# A nanobody on T cell receptor alpha variable 9-2

## The surface the binder covers

The target is T cell receptor alpha variable 9-2 (Boreoeutheria), a variable domain of the kind that helps T cells recognise antigen. The binder is a nanobody. Structures and outcomes alike are computed: each verdict on binding comes from a predicted interface, not from a measurement.

Target sequence: MNYSPGLVSLILLLLGRTRGDSVTQMEGPVTLSEEAFLTINCTYTATGYPSLFWYVQYPGEGLQLLLKATKADDKGSNKGFEATYRKETTSFHLEKGSVQVSDSAVYFCALS

Starting binder sequence: EVQLVESGGGLVQAGGSLRLSCVASGIDVEDNVLAWYRQPPGNERDWVATIMDTLLTYADSVKGRFTVSRDNAKNTLYLQMNSLEPEDTATYYCWDLENKIWGQGTLVTVSS

Co-folded model of the target and the binder:
């Protein structure tokens, strides 16, 4: 029921990109075909050099850390997901080249 | 030296209420991702609720009956449990996601 994750110091944007039979939505459920590319945008506003995080919450489970990056140009990766800390664009976009049904979850971007 | 100490468990009749407390040390509850889990007798630990900054998420089985809150001045996380049912009987644990630290648990028994 809560579609808007809490942002302490981040602007979290969820953009759906679909091809074929999938539906595209701004800020909300995103449906993709299995094996499709996934990109979830995250941009941030912070002073200094925060650490950046992606969290995931699978159905019926608690929140889990998916990946993190602690300094500019670092790349976090886990379970086929990647995100690069880009200071030039103040972004930490989450990408996965081939999504699986088991990737169905709520994804949250955060900084500290 | 992160520590989480739960309290407030006990015996309660169905339909009753309890409030559990989780006092933290070594971290600030305001700045960390914290969760409540429960372990029914003879079963695995199940996720109950998570708080991350202003984001609150709940398991479907407790949504509308349980509320998470915190008191930053007392460095304490709370779980308010209303309309308790016998299936809510479990040991309740506080969890620090980032440090991967469990509390010792507090037992809640709901009698019919």
């Amino acid at each position: 029921m809560n579609y808007s994750p809490g942002l302490v110091s981040l602007i979290l944007l969820l953009l759906g990109r679909t091809r074929g039979d999938s539906v595209t939505q701004m800020e909300g459920p995103v449906t993709l075909s299995e094996e499709a590319f996934l990109t979830i945008n995250c941009t941030y506003t912070a002073t200094g050099y925060p650490s950046l995080f992606w969290y995931v919450q699978y159905p019926g489970e608690g929140l889990q850390l998916l990946l993190k990056a602690t300094k500019a140009d670092d790349k976090g990766s886990n379970k086929g997901f990647e995100a690069t800390y880009r200071k030039e664009t103040t972004s930490f976009h989450l990408e996965k080249g081939s999504v699986q049904v088991s990737d169905s979850a709520v994804y949250f971007c955060a900084l500290s | 030296e992160v520590q989480l100490v739960e309290s407030g468990g006990g015996l309660v009749q169905a339909g009753g209420s309890l409030r559990l407390s989780c006092v933290a040390s070594g971290i600030d509850v305001e700045d960390n991702v914290l969760a409540w889990y429960r372990q029914p007798p003879g079963n695995e630990r199940d996720w109950v609720a998570t708080i991350m900054d202003t984001l609150l998420t709940y398991a479907d089985s407790v949504k509308g009956r349980f509320t998470v809150s915190r008191d930053n001045a007392k460095n304490t996380l709370y779980l308010q449990m209303n309309s308790l049912e016998p299936e809510d009987t479990a040991t309740y644990y506080c969890w620090d996601l980032e440090n991967k630290i469990w509390g010792q648990g507090t037992l809640v028994t709901v009698s019919s």

Residues are numbered sequentially along each chain, not by an antibody scheme.

What does the binder meet here? The middle of the site is largely greasy and aromatic, with the target's Y55 and L63 at its heart and F108 to one side. Polar Q57 and Q64 sit among them, and a loop carrying the positively charged R17 and R19 forms an edge.

How does the starting nanobody cover it? In CDR1, V33 rests on the target's Y55. In CDR2, M52 covers Y55 and L63, T50 touches L63, L55 meets F108, and T57 hydrogen-bonds to Q57. In CDR3, L97 contacts Y55, L63 and Q64, while E98 hydrogen-bonds to Y55. Framework residue W47 lies against G60, E61 and G62. This design is the first baseline; each step is compared with the best design so far.

## CDR3 and CDR2 over Y55 and L63

Problem: Does L55->V + L97->I + E98->P disrupt the binder's association with the target?

Solution: No, association is predicted to be essentially unaffected, and the baseline stays. I97 keeps all of L97's contacts, with the target's Y55, L63 and Q64. V55 has only a slight touch on F108, and P98 loses the hydrogen bond to Y55, leaving faint contact with F53, Y55 and L65. The preserved contacts of residue 97 may help offset those losses, but the step doesn't separate the three substitutions.

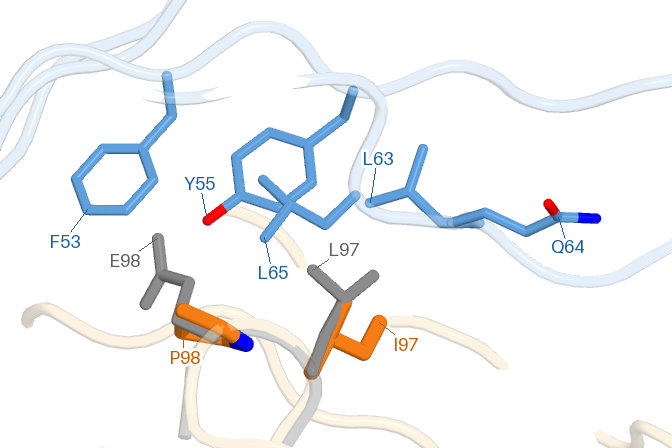
Close-up of L97->I + E98->P, with the old binder laid onto the new pose: old side chains gray, new ones orange, and the target's F53, Y55, L63, Q64 and L65 blue. The close-ups each come from a single predicted structure, whose polar contacts are dashed; the description keeps to bonds found in a majority of the models.

Problem: True or false: V33->A + M52->L + L97->I makes the binder a weaker binder of the target.

Solution: False; it is predicted to become a stronger binder. All three substitutions are carried forward. A33 still rests on the target's Y55, and I97 keeps L97's contacts. L52 holds Y55 and L63 and adds L15. Nearby, the unchanged E98 trades its hydrogen bond to Y55 for contact with F53 and a salt bridge with K68. The added greasy contact and the new charge pair plausibly help, though the credit belongs to the group.

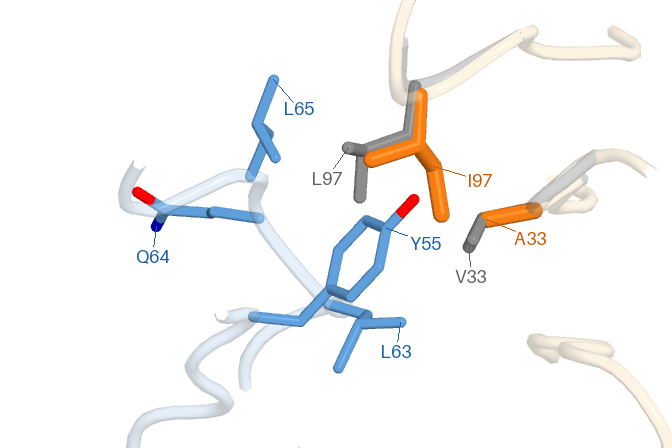
Close-up of V33->A + L97->I, with the old binder laid onto the new pose and the target's Y55, L63, Q64 and L65 drawn.

Problem: Would the D31->A + L52->I + I97->F variant bind the target less well than the baseline?

Solution: Yes, far less well, by prediction, so the baseline stays. In the baseline, L52 covers the target's L15, Y55 and L63, I97 covers Y55, L63 and Q64, and D31 has no steady contact. The variant's placement is too uncertain to read new contacts from. The larger aromatic ring of F97 may be hard to accommodate, but nothing here isolates it from the other two substitutions.

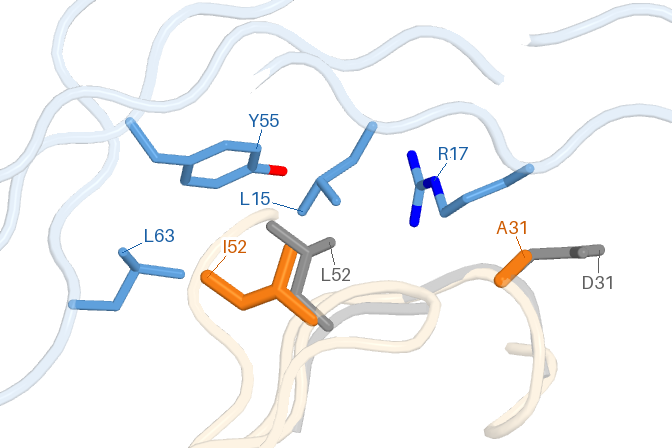
Close-up of D31->A + L52->I, with the variant laid onto the earlier design's pose and the target's L15, R17, Y55 and L63 drawn.

## The arginine edge and its neighbours

Problem: Assume D31->Q + D53->N + I97->L were introduced. Is binding to the target predicted to drop?

Solution: Yes, it's predicted to drop plainly, and the baseline stays. The edge gains contacts: Q31 reaches the target's R17 and bonds to it through its own backbone, while N53 keeps its place against R17, hydrogen-bonds to it, and also bonds to the backbone of L15. Elsewhere, L97 loses Q64, and T57 loses its hydrogen bond to Q57. Those losses seem to outweigh the new polar contacts, though the three substitutions can't be judged separately.

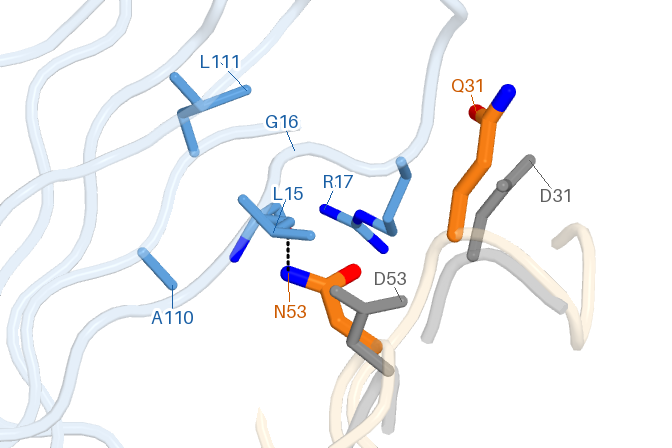
Close-up of D31->Q + D53->N, with the target's L15, G16, R17, A110 and L111 drawn.

Problem: How would you describe the impact of L52->I on binding?

Solution: Strongly negative, most likely, so L52 stays in the baseline. L52 touches the target's L15, Y55 and L63; I52 keeps only Y55. T57 also loses its hydrogen bond to Q57, and a new bond from D53 to the backbone of T18 doesn't make up for it in the prediction. Leucine and isoleucine match in size and greasiness, so the difference in side-chain shape is the likely cause. This step changes one residue, so the cost can be pinned on it.

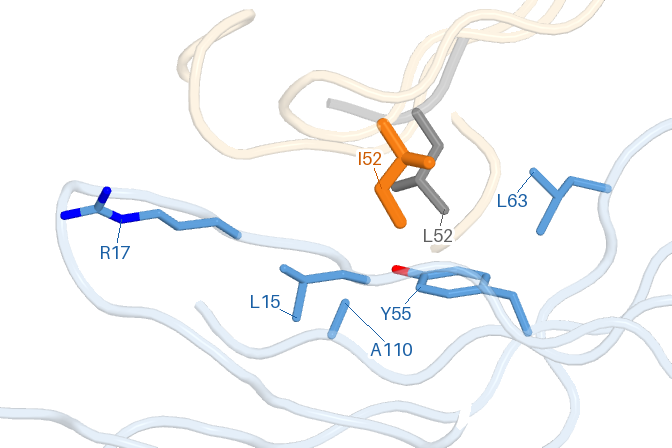
Close-up of L52->I, with the target's L15, R17, Y55, L63 and A110 drawn.

Problem: Does N32->R disrupt the binder's association with the target?

Solution: No, association is predicted to be unaffected, and N32 remains in the baseline. This CDR1 residue has no steady contact with the target as asparagine, and none as arginine. A longer, charged side chain that finds no partner would be expected to change little.

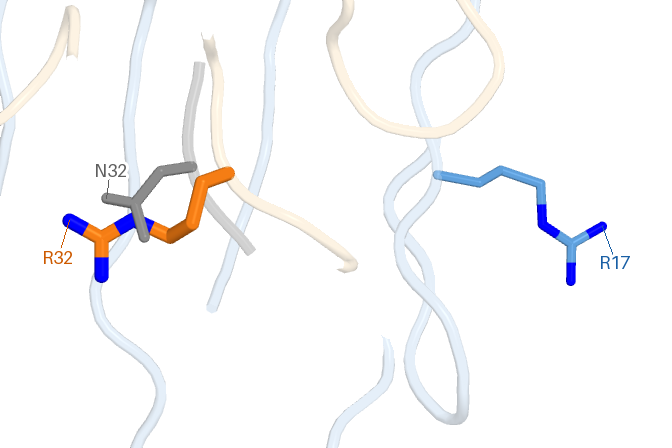
Close-up of N32->R, with the target's R17 drawn.

## CDR2 beside F108

Problem: True or false: L55->Y makes the binder a weaker binder of the target.

Solution: False; its predicted binding barely shifts, and L55 stays in the baseline. L55 lies against the target's L15 and F108. Y55 of the binder keeps F108, exchanges L15 for L13, and adds a hydrogen bond to Q57. Tyrosine is both aromatic and polar, so it can probably meet F108 and Q57 together, with gains and losses roughly cancelling.

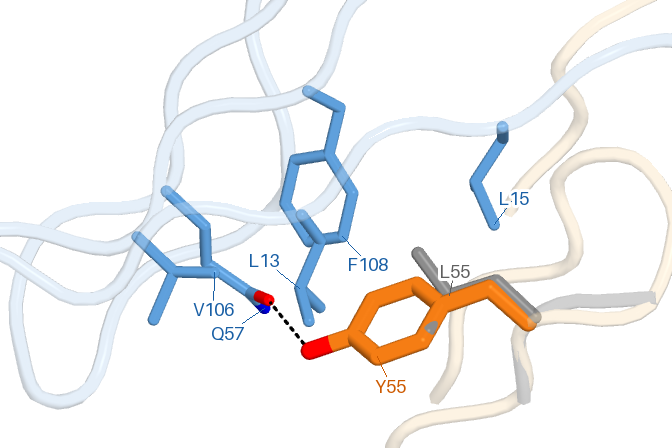
Close-up of L55->Y, with the target's L13, L15, Q57, V106 and F108 drawn.

Problem: Would the N32->Y + T50->I + D53->V variant bind the target less well than the baseline?

Solution: Yes, far less well, by prediction, and the baseline is kept. I50 holds the target's L63 and gains F108, yet V53 loses the contact that D53 makes with R17. Residue 32 has no steady contact before or after. The whole binder also settles in a different pose, so the contacts don't compare cleanly. Losing a negative charge beside positive R17 may contribute, but the substitutions came together.

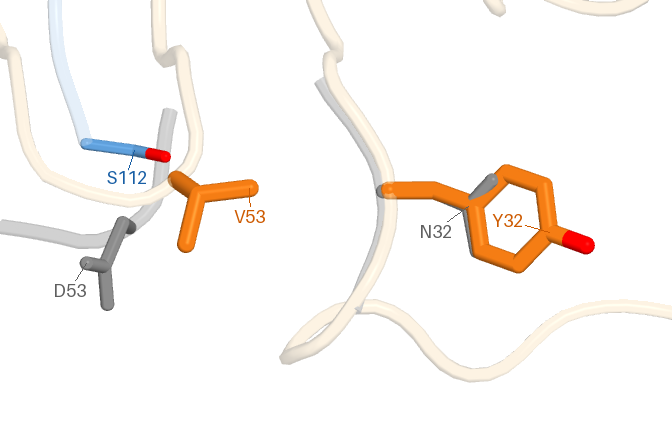
Close-up of N32->Y + D53->V, with the old binder laid onto the new pose and the target's S112 drawn.

## The greasy centre and the acid beside it

Problem: Assume N32->S + L52->S + I97->V were introduced. Is binding to the target predicted to drop?

Solution: Yes, it's predicted to drop sharply, and the baseline stays. L52 and I97 together cover the target's L15, Y55, L63 and Q64, while N32 has no steady contact. The variant has no dependable placement, so its own contacts are unknown. Serine is small and polar, a likely poor replacement for leucine at this greasy spot, though the shares of the three substitutions remain unresolved.

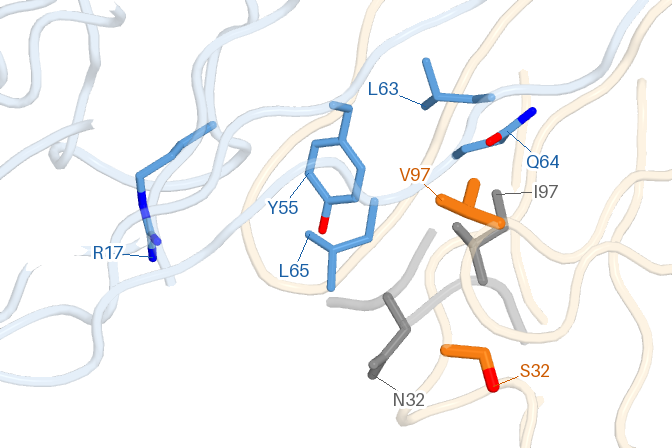
Close-up of N32->S + I97->V, with the target's R17, Y55, L63, Q64 and L65 drawn.

Problem: How would you describe the impact of T50->S + I97->R + E98->I on binding?

Solution: Strongly negative, most likely, so the baseline is unchanged. In it, T50 touches the target's L63, I97 covers Y55, L63 and Q64, and E98 meets F53 and forms a salt bridge with K68. The model can't place the variant reliably. The set puts a positive charge where a greasy side chain sat and removes the negative charge facing K68, a plausible but untested reason for the drop.

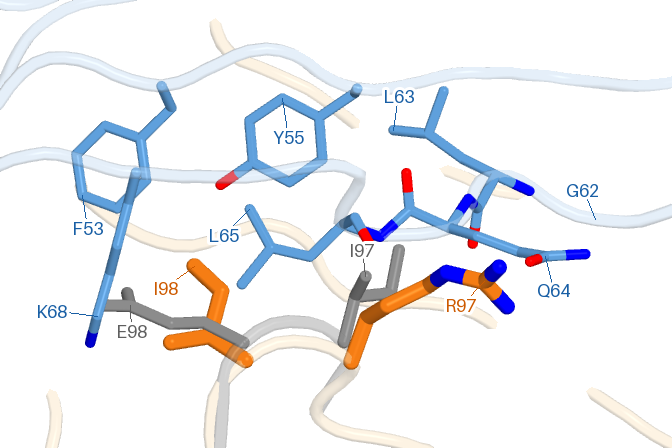
Close-up of I97->R + E98->I, with the variant laid onto the earlier design's pose and the target's F53, Y55, G62, L63, Q64, L65 and K68 drawn.

Problem: Does E98->D disrupt the binder's association with the target?

Solution: No, association is predicted to be promoted, and D98 joins the baseline. E98 touches the target's F53 and pairs with K68. D98 gives up both, and instead hydrogen-bonds to Y55 and lies against it. Aspartate keeps the negative charge on a shorter side chain, which probably suits close contact with Y55 better. As the only substitution here, it earns the predicted gain by itself.

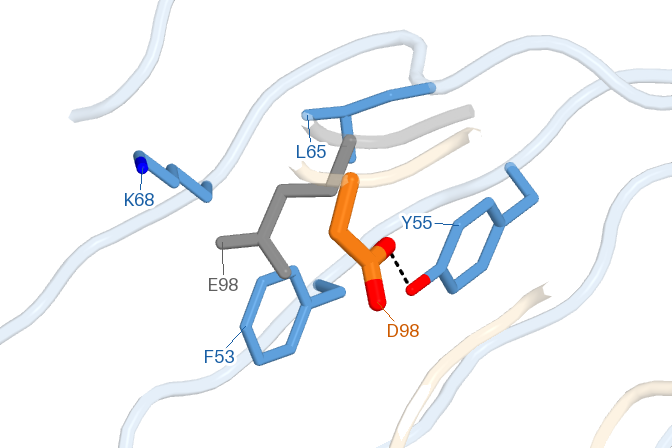
Close-up of E98->D, with the target's F53, Y55, L65 and K68 drawn.

Problem: True or false: I97->L makes the binder a weaker binder of the target.

Solution: True; it is predicted to become far weaker, so I97 stays. In the current baseline, I97 touches the target's Y55, L63, Q64 and L65, whereas L97 keeps only L63. D53 also loses its hydrogen bond to the backbone of R17. With size and greasiness equal, side-chain shape is the likely difference. The starting design's L97 did reach Y55 and Q64, so the penalty may depend on the surrounding residues.

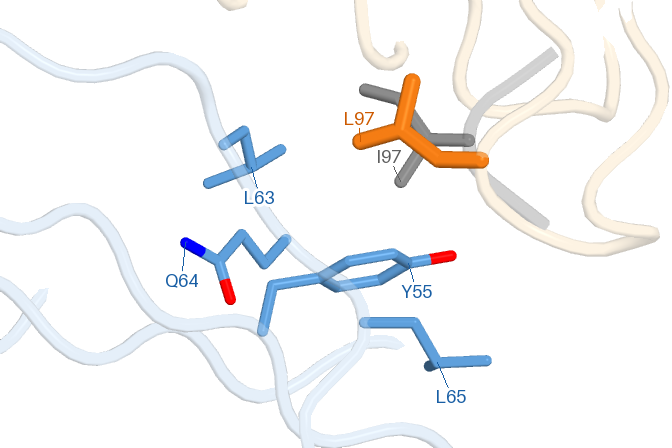
Close-up of I97->L, with the target's Y55, L63, Q64 and L65 drawn.

## The CDR2 turn and the outer positions

Problem: Would the N32->Y + T54->G + L55->Y variant bind the target less well than the baseline?

Solution: Yes, less well, by prediction, and the baseline stays. Residue 32 again makes no steady contact. G54 loses T54's faint touch on the target's G16, while Y55 of the binder keeps F108 and adds L13. These contacts don't explain the drop, and the step can't say which substitution is responsible.

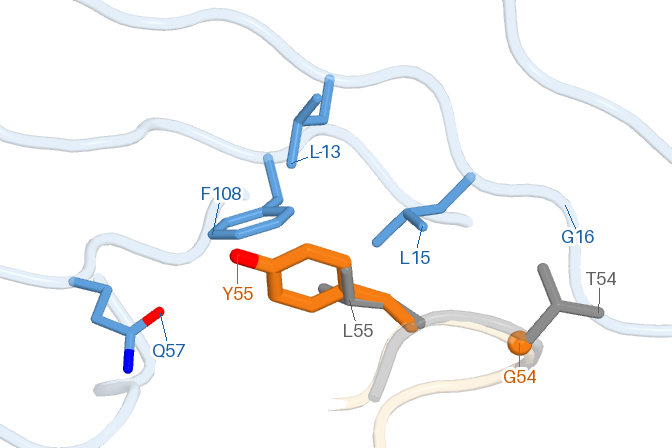
Close-up of T54->G + L55->Y, with the target's L13, L15, G16, Q57 and F108 drawn.

Problem: Assume K100->N were introduced. Is binding to the target predicted to drop?

Solution: No, it's predicted to stay level, and K100 is retained. This CDR3 residue has no steady contact with the target in either form. Removing its positive charge therefore appears to cost nothing at the interface.

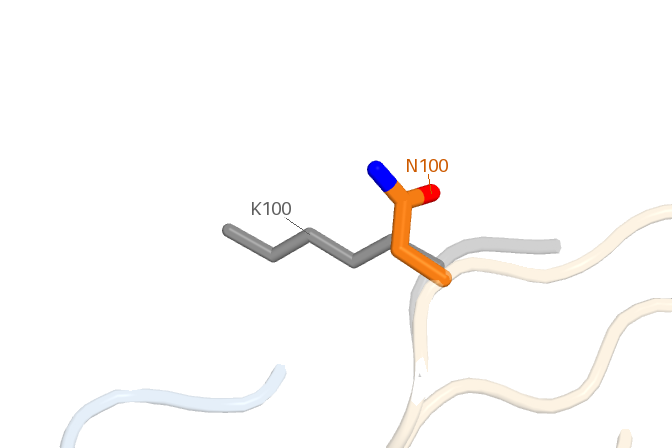
Close-up of K100->N, with no target residue close enough to be drawn.

Problem: How would you describe the impact of D53->H on binding?

Solution: Negligible, most likely, and D53 stays in the baseline. D53 touches the target's G16 and R17 and hydrogen-bonds to the backbone of R17. H53 keeps only G16, but D31 now forms a salt bridge with R17. That replacement negative charge probably offsets what residue 53 gives up.

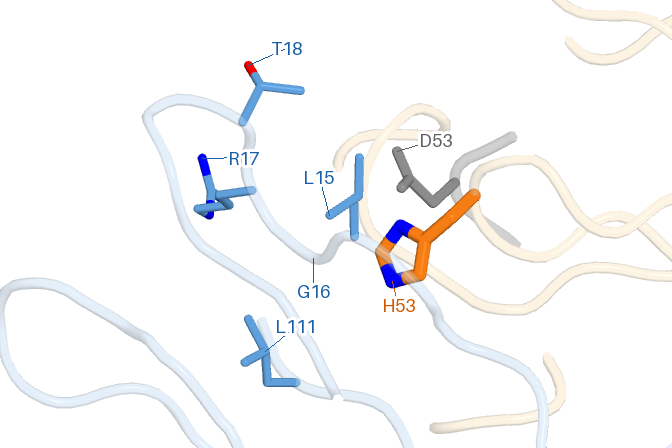
Close-up of D53->H, with the target's L15, G16, R17, T18 and L111 drawn.

Problem: Does D31->P + L52->D + D53->E disrupt the binder's association with the target?

Solution: Yes, association is predicted to be severely disrupted, and the baseline stays. L52 covers the target's Y55 and L63, D53 holds the R17 edge, and D31 just grazes S112. No trustworthy placement emerges for the variant. A charged aspartate in place of L52, against greasy L63, is a likely problem, but its effect isn't separated from the others.

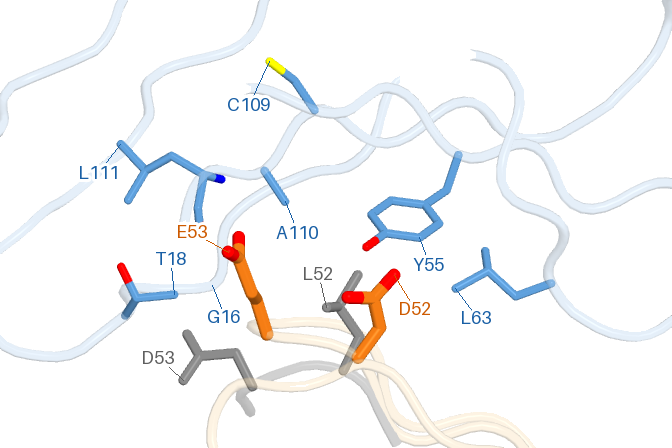
Close-up of L52->D + D53->E, with the variant laid onto the earlier design's pose and the target's G16, T18, Y55, L63, C109, A110 and L111 drawn.

Problem: True or false: T50->S + L52->K + L55->W makes the binder a weaker binder of the target.

Solution: True; it is predicted to become much weaker, and the baseline is kept. T50 touches the target's L63, L52 covers Y55 and L63, and L55 meets F108. The variant's pose is again too uncertain to interpret. Lysine brings a positive charge to a greasy contact, a plausible reason, though three neighbouring positions change at once.

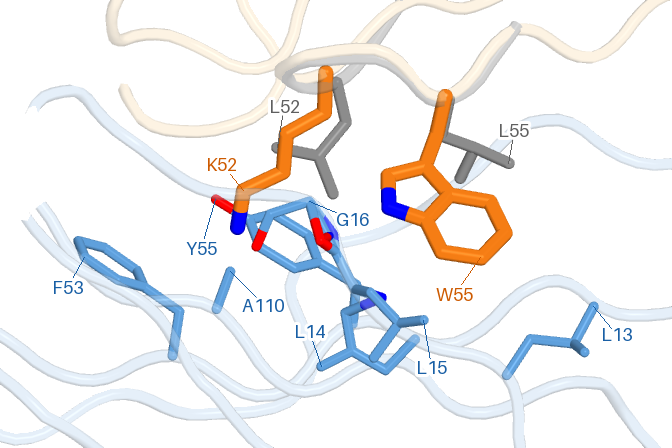
Close-up of L52->K + L55->W, with the variant laid onto the earlier design's pose and the target's L13, L14, L15, G16, F53, Y55 and A110 drawn.

## What this target wants from a binder

The best design overall is the last baseline, the start plus V33->A + M52->L + L97->I + E98->D. It is predicted to bind far better than the start, with moderate confidence in its interface.

Final binder sequence: EVQLVESGGGLVQAGGSLRLSCVASGIDVEDNALAWYRQPPGNERDWVATILDTLLTYADSVKGRFTVSRDNAKNTLYLQMNSLEPEDTATYYCWDIDNKIWGQGTLVTVSS

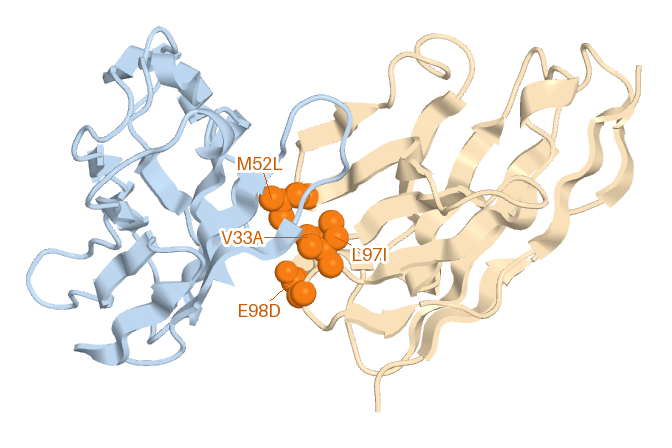
The whole final complex, target pale blue and binder pale orange, with the side chains that differ from the start as orange spheres.

Which positions carry the interface? The predictions point first to binder residues 52, 97 and 98, around the target's Y55 and L63. They favor leucine at 52: isoleucine alone is costly, and serine, aspartate and lysine appear only in losing groups. At 97 they favor isoleucine; leucine alone is costly in the later baseline, although the start carries it. At 98 a short acid does best, with aspartate ahead of glutamate.

What supports them? A33 rests on Y55, but it arrived in a winning group, so its own value is unproven. T50 touches L63, and its replacements, isoleucine and serine, were tested only in losing groups. L55 meets F108, where tyrosine alone does about as well. Near R17, an acid at 53 is a sensible default, yet histidine is tolerated when D31 can pair with that arginine.

What should be avoided? The predictions argue against polar or charged side chains at 52, and against assuming that similar greasy residues are interchangeable at 52 or 97. Positions 32 and 100 offer little leverage: N32->R and K100->N each leave predicted binding level.